Ranking variants of a nanobody against tick POP5

The starting design is a nanobody modelled against ribonuclease P/MRP protein subunit POP5 from hard ticks (Ixodidae). It lies across a largely helical face of the target, touching it with all three CDR loops and part of the framework. Every structure and outcome here is predicted by computer, and none is measured.

Target sequence: MVRLKHRYILVEILWKDWQNPSIHQLPVAEEDIYGSVRNAIQYLHGEFGVGVTRFHLTIKFFNPYTRVFLLRTRRGAHTLTLSALPFVTKIKDDAATLRVLKLAGTIRSCLKFLKKYDCAVMLDVLNRAVSAEAKRQAKEKIAEVYASMETTKGGIRPM

Starting design: DVQLVESGGGLVQAGGSLRLSCAASGFTVSDYIMYWGRQAPGKGREWVSDINPKYDPGYYASSVKGRFTISRDNAKNTLYLQMNNLKPEDTALYYCVKVDDTDDDNTPKVWGQGTQVTVSS

This is the structural model for those sequences.
């Protein structure tokens, strides 16, 4: 018996500054990202798409420093969610686009991918994402990684 | 014992406003996804608006966006629907719904009895 009721989509936010990053913490909350995704589903798939997705659509994790979030959606309906993501053109009031990094049946598979994609602390965060303490600890660990990455910023030049 | 009781319906002229209330007992409104639906005579049920406790802005069907506002008062354990600029096509039985546990395909919904809204021209 298969008990995989959900699909998980690992998504990177390409903020308006993506070619020449000028901020290290995106000024948006999970609520803003959720709203943009919901609006894109409604735009593309109408009220039917909203009706079949909205109760299972959840952001499991968002890191404003690495600009990556993990989106849970219902298996079967996930194609409606996935197809709508390219139609996000802003978050809150700022231009942004979304890049899908991975689609998987488990959070663990997404975390395995993310480790290879350059986010060493994400595994600990998502294993603990069911509590506010886990989210706080993840932010602290991400900030530590970001601080250590400052020594390599010399390779990233403004255009 | 989970219970939802809608109120605030009535007869109103087109262009008017009503505020619907959904008083909840047996659970905490702020812990669940709540929504308003409506059913016009001879038609199927239509989703109107929902609110997710994690993501505070409400979401709306295209037919009511800009005119209706969903909200909740956690102290009173009550869900609201503010309906402005009402039109005759808004005439329906309005009901609130509690959405239980989203991890299970077989999640039961809890419904109120509904409150009648009638918009005259």
């Amino acid at each position: 018996m298969v008990r995989l009721k959900h699909r998980y989509i690992l998504v990177e936010i390409l903020w308006k500054d993506w070619q020449n990053p000028s901020i290290h913490q995106l000024p948006v909350a999970e609520e803003d990202i959720y709203g943009s995704v919901r609006n894109a589903i409604q735009y593309l798939h109408g009220e039917f798409g909203v009706g079949v997705t909205r109760f299972h659509l959840t952001i499991k994790f968002f890191n404003p420093y690495t600009r990556v979030f993990l989106l849970r959606t219902r298996r079967g309906a996930h194609t409606l969610t996935l197809s709508a993501l390219p139609f996000v053109t802003k978050i809150k009031d700022d231009a942004a686009t979304l890049r899908v990094l991975k689609l998987a049946g488990t959070i663990r598979s997404c975390l395995k991918f993310l480790k290879k994609y350059d986010c060493a602390v994400m595994l600990d965060v998502l294993n603990r994402a069911v509590s506010a303490e886990a989210k706080r600890q993840a932010k602290e660990k991400i900030a530590e990684v970001y601080a250590s990455m400052e020594t390599t910023k010399g390779g990233i030049r403004p255009m | 014992d989970v219970q939802l009781v809608e109120s605030g319906g009535g007869l109103v002229q087109a262009g008017g406003s009503l505020r619907l209330s959904c008083a909840a007992s047996g659970f905490t409104v702020s812990d669940y996804i709540m929504y308003w639906g409506r059913q016009a005579p001879g038609k199927g049920r239509e989703w109107v608006s929902d609110i997710n406790p994690k993501y505070d802005p409400g979401y709306y069907a295209s037919s009511v966006k800009g005119r209706f506002t969903i909200s909740r008062d956690n102290a009173k354990n009550t869900l609201y629907l503010q309906m402005n600029n009402l039109k005759p096509e808004d005439t329906a039985l309005y009901y609130c719904v509690k959405v239980d546990d989203t991890d299970d395909d077989n999640t039961p919904k809890v419904w109120g009895q509904g409150t009648q809204v009638t918009v005259s021209s």

Numbering runs sequentially along each chain and follows no antibody scheme. Each round makes one or more swaps in the parent sequence, the best binder so far.

Round 1 swaps Y to F at position 55 in CDR2. The tyrosine rests against target E30, E31 and Y34 and hydrogen bonds to the backbone of target I59. The swap is predicted to disfavor binding, and the variant cannot be placed reliably. Phenylalanine lacks only the hydroxyl, so that group probably helps anchor the loop.

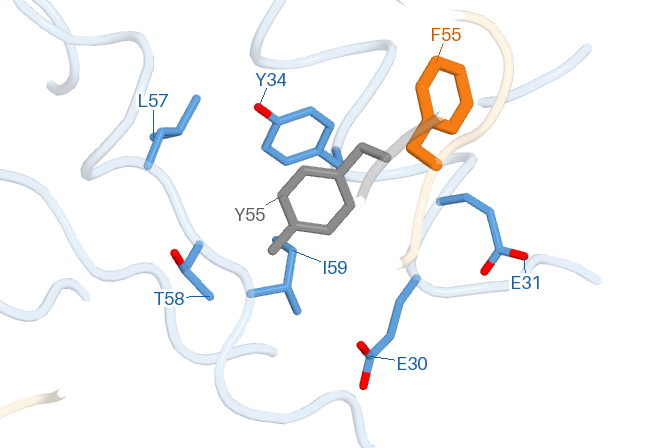
Y to F at binder position 55 near target E30, Y34 and I59, with the old side chain gray, the new one orange and target residues blue. Only one of the repeated predictions is pictured each time, with dashes for its possible hydrogen bonds; only those that persist from model to model count as bonds in the text.

Round 2 swaps N to Y at position 52, a CDR2 residue that only grazes target Y34. Were the binder to take on this swap, the expected result would be weaker binding. No dependable pose emerges, so contacts cannot explain the result, though the ring may be too bulky here.

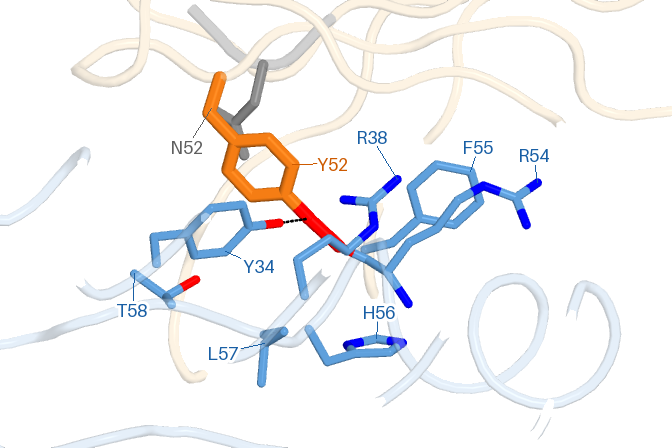
N to Y at binder position 52, near target Y34, R54 and F55.

Round 3 swaps I to W at position 33 in CDR1, where isoleucine leans on target F55. Predicted binding improves greatly over the parent sequence. Tryptophan reaches both Y34 and F55 of the target, and its broad ring likely covers this aromatic patch more fully. Binder T107 also meets target F55, while binder Y55 moves its hydrogen bond from target I59 to E30. This variant becomes the parent sequence.

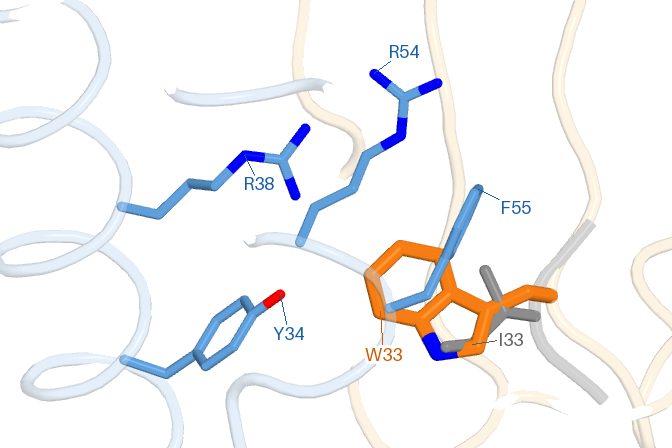
I to W at binder position 33, near target Y34 and F55.

Round 4 swaps V to T at position 99 in CDR3, another contact with target F55. Computed binding strength seems far lower than for the parent sequence. Threonine still touches F55, but the binder shifts, gaining contacts with target F55, H56 and T58 while its W47 and S62 lose contacts with target E47. The two side chains are similar in size, so the likely cost is a hydroxyl in a nonpolar spot.

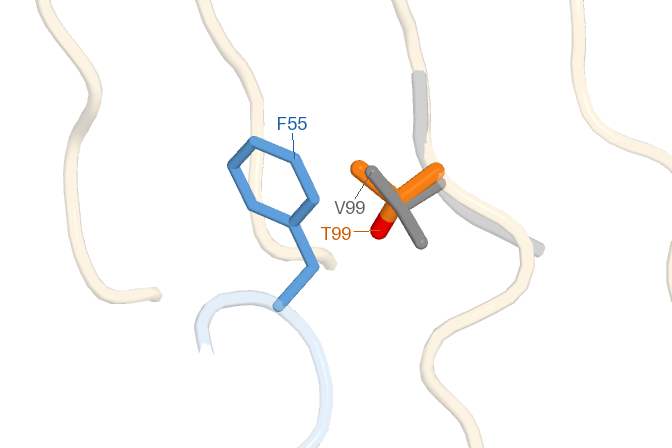
V to T at binder position 99 beside target F55, with the old binder laid onto the new pose.

Round 5 swaps Y to T at position 35, K to E at position 54 and D to H at position 104. Binder Y35 sits against target F55, K54 forms a salt bridge with target E30, and D104 brushes target H56 and R74. Together the swaps strongly disfavor binding in the prediction. All three new residues make only glancing contact, and binder K109 replaces T107 against target F55. Losing the ring or placing an acid near E30 could each hurt, but their effects cannot be separated.

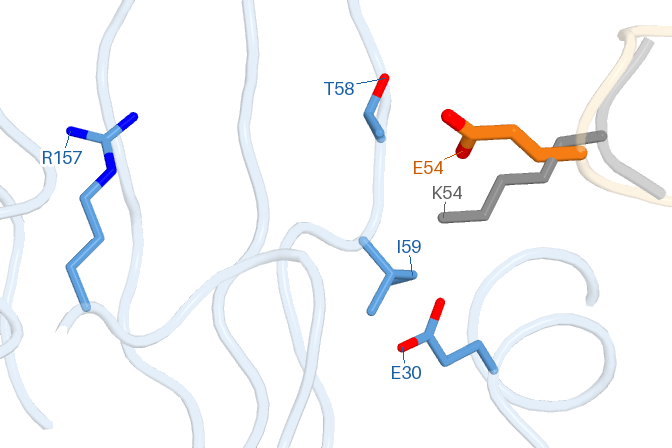
K to E at binder position 54, near target E30 and T58.

Round 6 swaps K to Y at position 54, replacing the partner of target E30. Adopting it would bring a large loss of predicted binding. The variant finds no reliable placement. Neither replacement for this lysine is positive, which suggests that the charge pair matters.

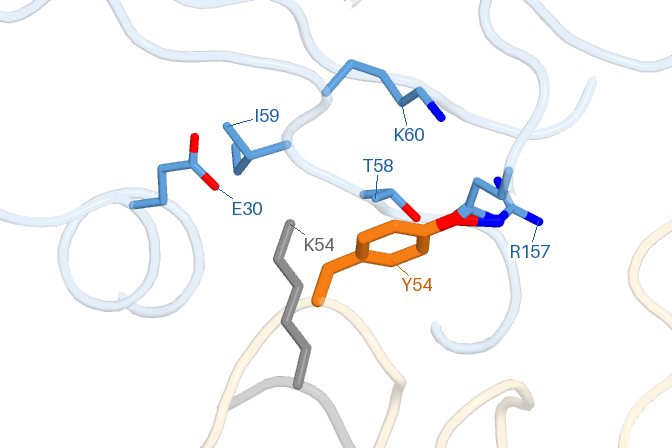
K to Y at binder position 54, near target E30, I59 and K60.

Round 7 swaps Y to R at position 59 in CDR2, where the ring lies along target Y34, G35 and R38. Modelled binding deteriorates sharply versus the parent sequence, and the pose is uncertain. A glycine leaves room on a helix for a flat ring, and arginine probably fits that space poorly while bringing a like charge toward R38.

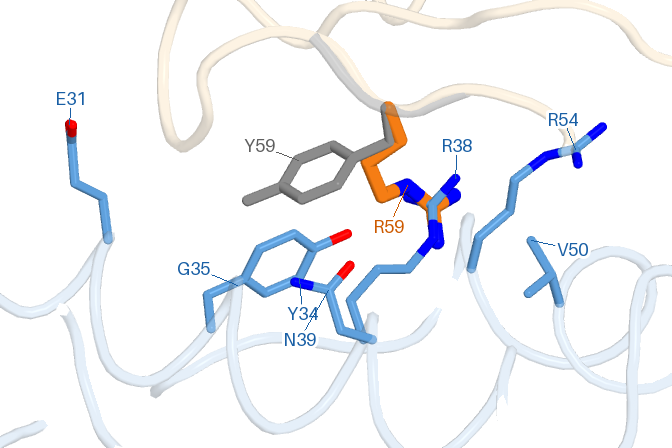
Y to R at binder position 59 near target Y34, G35 and R38, with the variant laid onto the earlier pose.

Round 8 swaps P to T at position 57 in CDR2, where proline touches target E31. Predicted binding strength appears higher than for the parent sequence. Threonine hydrogen bonds to E31, which proline cannot do, and this plausibly explains the gain. The swap joins W33 in the parent sequence.

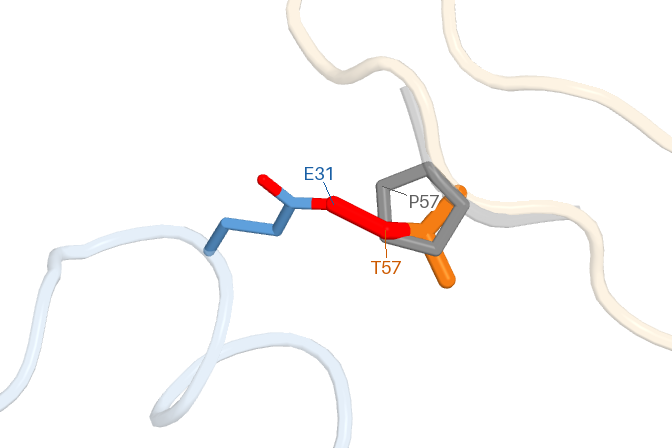
P to T at binder position 57, beside target E31.

Round 9 swaps D to E at position 105 in CDR3. The aspartate lies against target K5 and forms salt bridges with it and target R74. The swap has a roughly neutral influence on predicted binding. Glutamate stays against K5 and trades the salt bridges for a hydrogen bond from its backbone to R74, perhaps an even exchange. The parent sequence keeps D105.

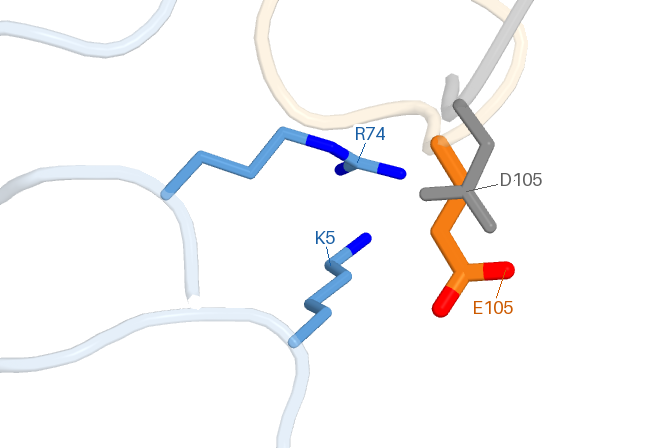
D to E at binder position 105, near target K5 and R74.

Round 10 swaps D to N at position 50 in CDR2, where aspartate forms salt bridges with target R38 and R54. Were the binder to carry it, modelled binding would fall steeply. No trustworthy pose results. Asparagine keeps the shape without the charge, so the charge is likely what these arginines favor.

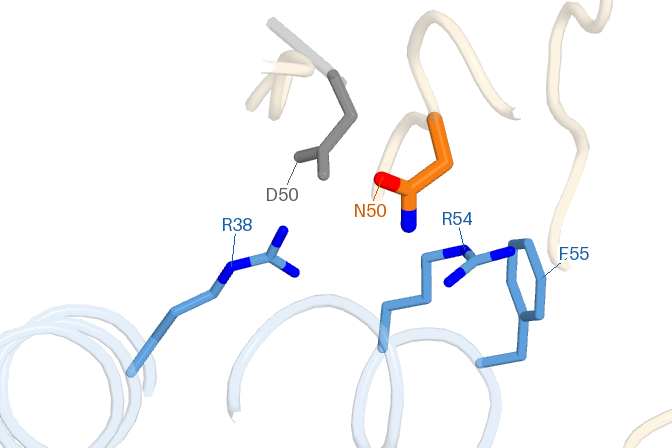
D to N at binder position 50, near target R38 and R54.

Round 11 swaps D to Y at position 50, replacing the same partner of target R38 and R54. Computed binding deteriorates versus the parent sequence. Tyrosine hydrogen bonds to target Y34 and R38 and rests on target R54 and F55, while binder Y59 leaves target G35. The new contacts may repay part of the lost charge pairing, which would explain a milder drop than with asparagine.

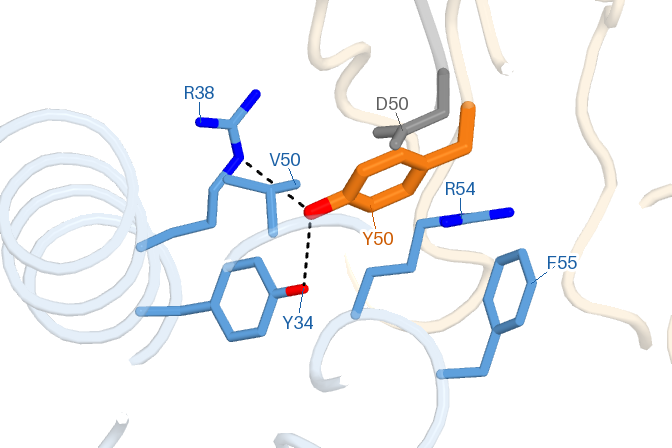
D to Y at binder position 50, near target Y34, R38, R54 and F55.

Round 12 swaps Y to D at position 59, removing the ring from target Y34, G35 and R38. Predicted binding strength looks far lower than for the parent sequence. The aspartate forms salt bridges with target R38 and R54, but the pose moves. Binder D50 loses its bridge to R38 and binder W47 leaves target E47 and V50, despite new contacts elsewhere. Since both charges fare badly here, the position seems to need the ring's packing.

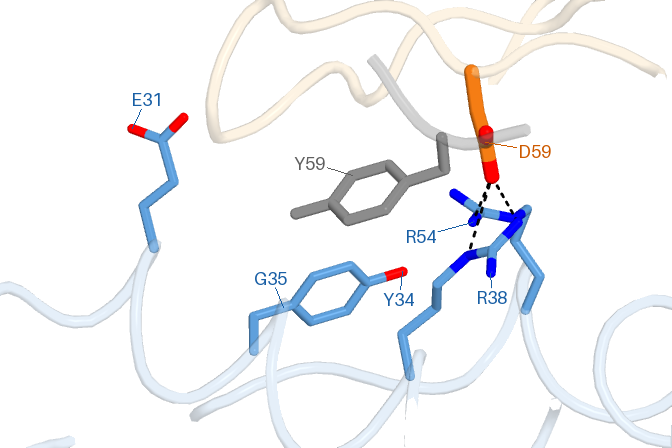
Y to D at binder position 59, near target Y34, G35, R38 and R54.

Round 13 swaps V to F at position 99, D to Y at position 105 and T to M at position 107. Binder V99 and T107 touch target F55, and D105 pairs with target K5 and R74. The combination is predicted to disfavor binding heavily. The phenylalanine contacts target F55 and H56, the tyrosine meets target M1, and the methionine skims M1. Binder D101 and D103 gain salt bridges, but T102 loses target F55 and H56. Added bulk may rearrange CDR3, though no single swap can be blamed.

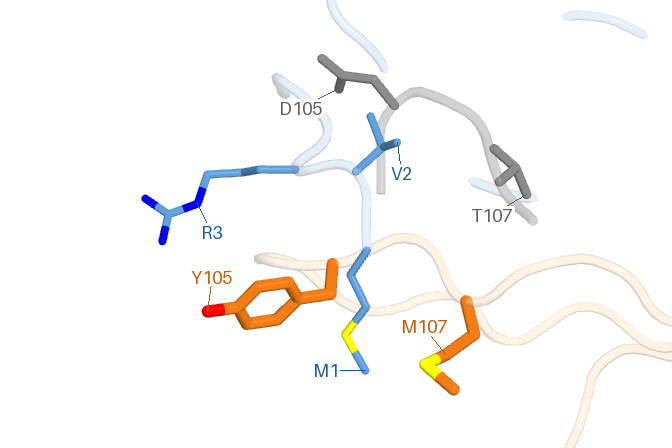
D to Y at binder position 105 and T to M at 107 near target M1, V2 and R3, with the old binder laid onto the new pose.

Round 14 swaps Y to P at position 55, Y to F at position 59 and D to N at position 104. Binder Y55 contacts target E30, E31 and Y34, Y59 covers target Y34, G35 and R38, and D104 grazes target H56. Taking on all three would mean a large loss of computed binding. The proline retains only E31, the phenylalanine misses G35, and the asparagine has no lasting contact. Binder K54 and T57 also lose their bonds to target E30 and E31, suggesting a disturbed CDR2 without singling out a cause.

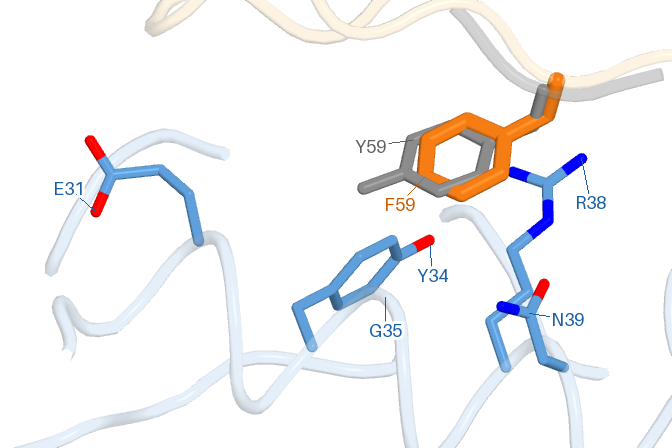
Y to F at binder position 59, near target Y34, G35 and R38.

Round 15 swaps D to H at position 56, T to P at position 102 and D to E at position 105. Binder D56 has no stable contact, T102 touches target F55 and bonds through its backbone to target H56, and D105 pairs with target K5 and R74. Predicted binding improves over the parent sequence, and all three are kept. The histidine brushes target E31, and the proline preserves the threonine's contacts. The glutamate lies against target V2 and L4, with a hydrogen bond between its backbone and that of V2. Binder D103 bonds likewise to target L4, and D101 forms a salt bridge with target R3. Proline may steady CDR3 against the target's N terminus, but credit cannot be assigned, and E105 alone is neutral in round 9.

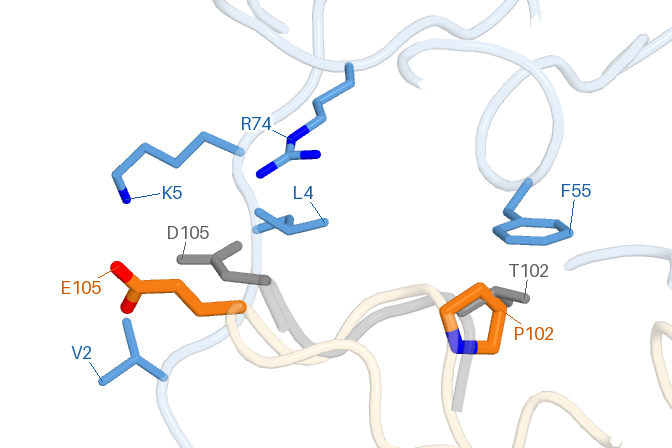
D to E at binder position 105 and T to P at 102, near target V2, L4 and F55.

The round 15 variant is the best overall and is predicted to bind far better than the start. It carries W33, H56, T57, P102 and E105, and its interface is modelled with confidence.

Final design: DVQLVESGGGLVQAGGSLRLSCAASGFTVSDYWMYWGRQAPGKGREWVSDINPKYHTGYYASSVKGRFTISRDNAKNTLYLQMNNLKPEDTALYYCVKVDDPDDENTPKVWGQGTQVTVSS

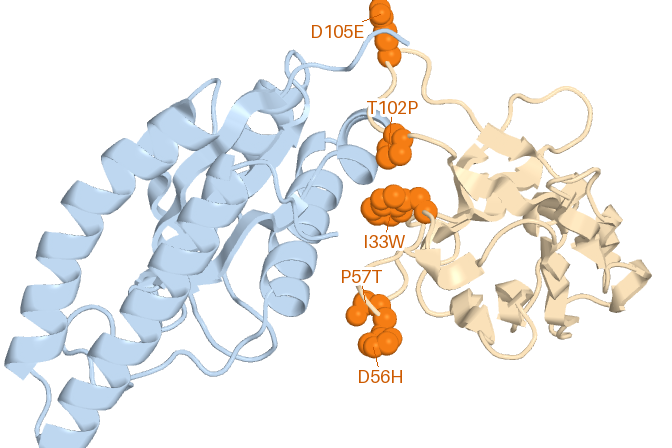
The final complex, with the target pale blue, the binder pale orange and side chains that differ from the start as orange spheres.

The predictions favor a binder that surrounds target F55 with aromatic and nonpolar side chains: tryptophan at 33, which also reaches target Y34, alongside Y35 and V99. In CDR2 they favor an acid at 50 for target R38 and R54, a positive charge at 54 for target E30, hydroxyl-bearing Y55 and T57 for target E30 and E31, and tyrosine at 59 over target G35. Framework W47, Y60 and S62 hold the area around target Q42 and E47 but are untested. Binder H56, P102 and E105 are favored as a set, with CDR3 running along the target's N terminus. The predictions argue against breaking the CDR2 charge pairs, putting a charge at 59 or a polar group at 99, and adding bulk at 52 or at several CDR3 positions at once.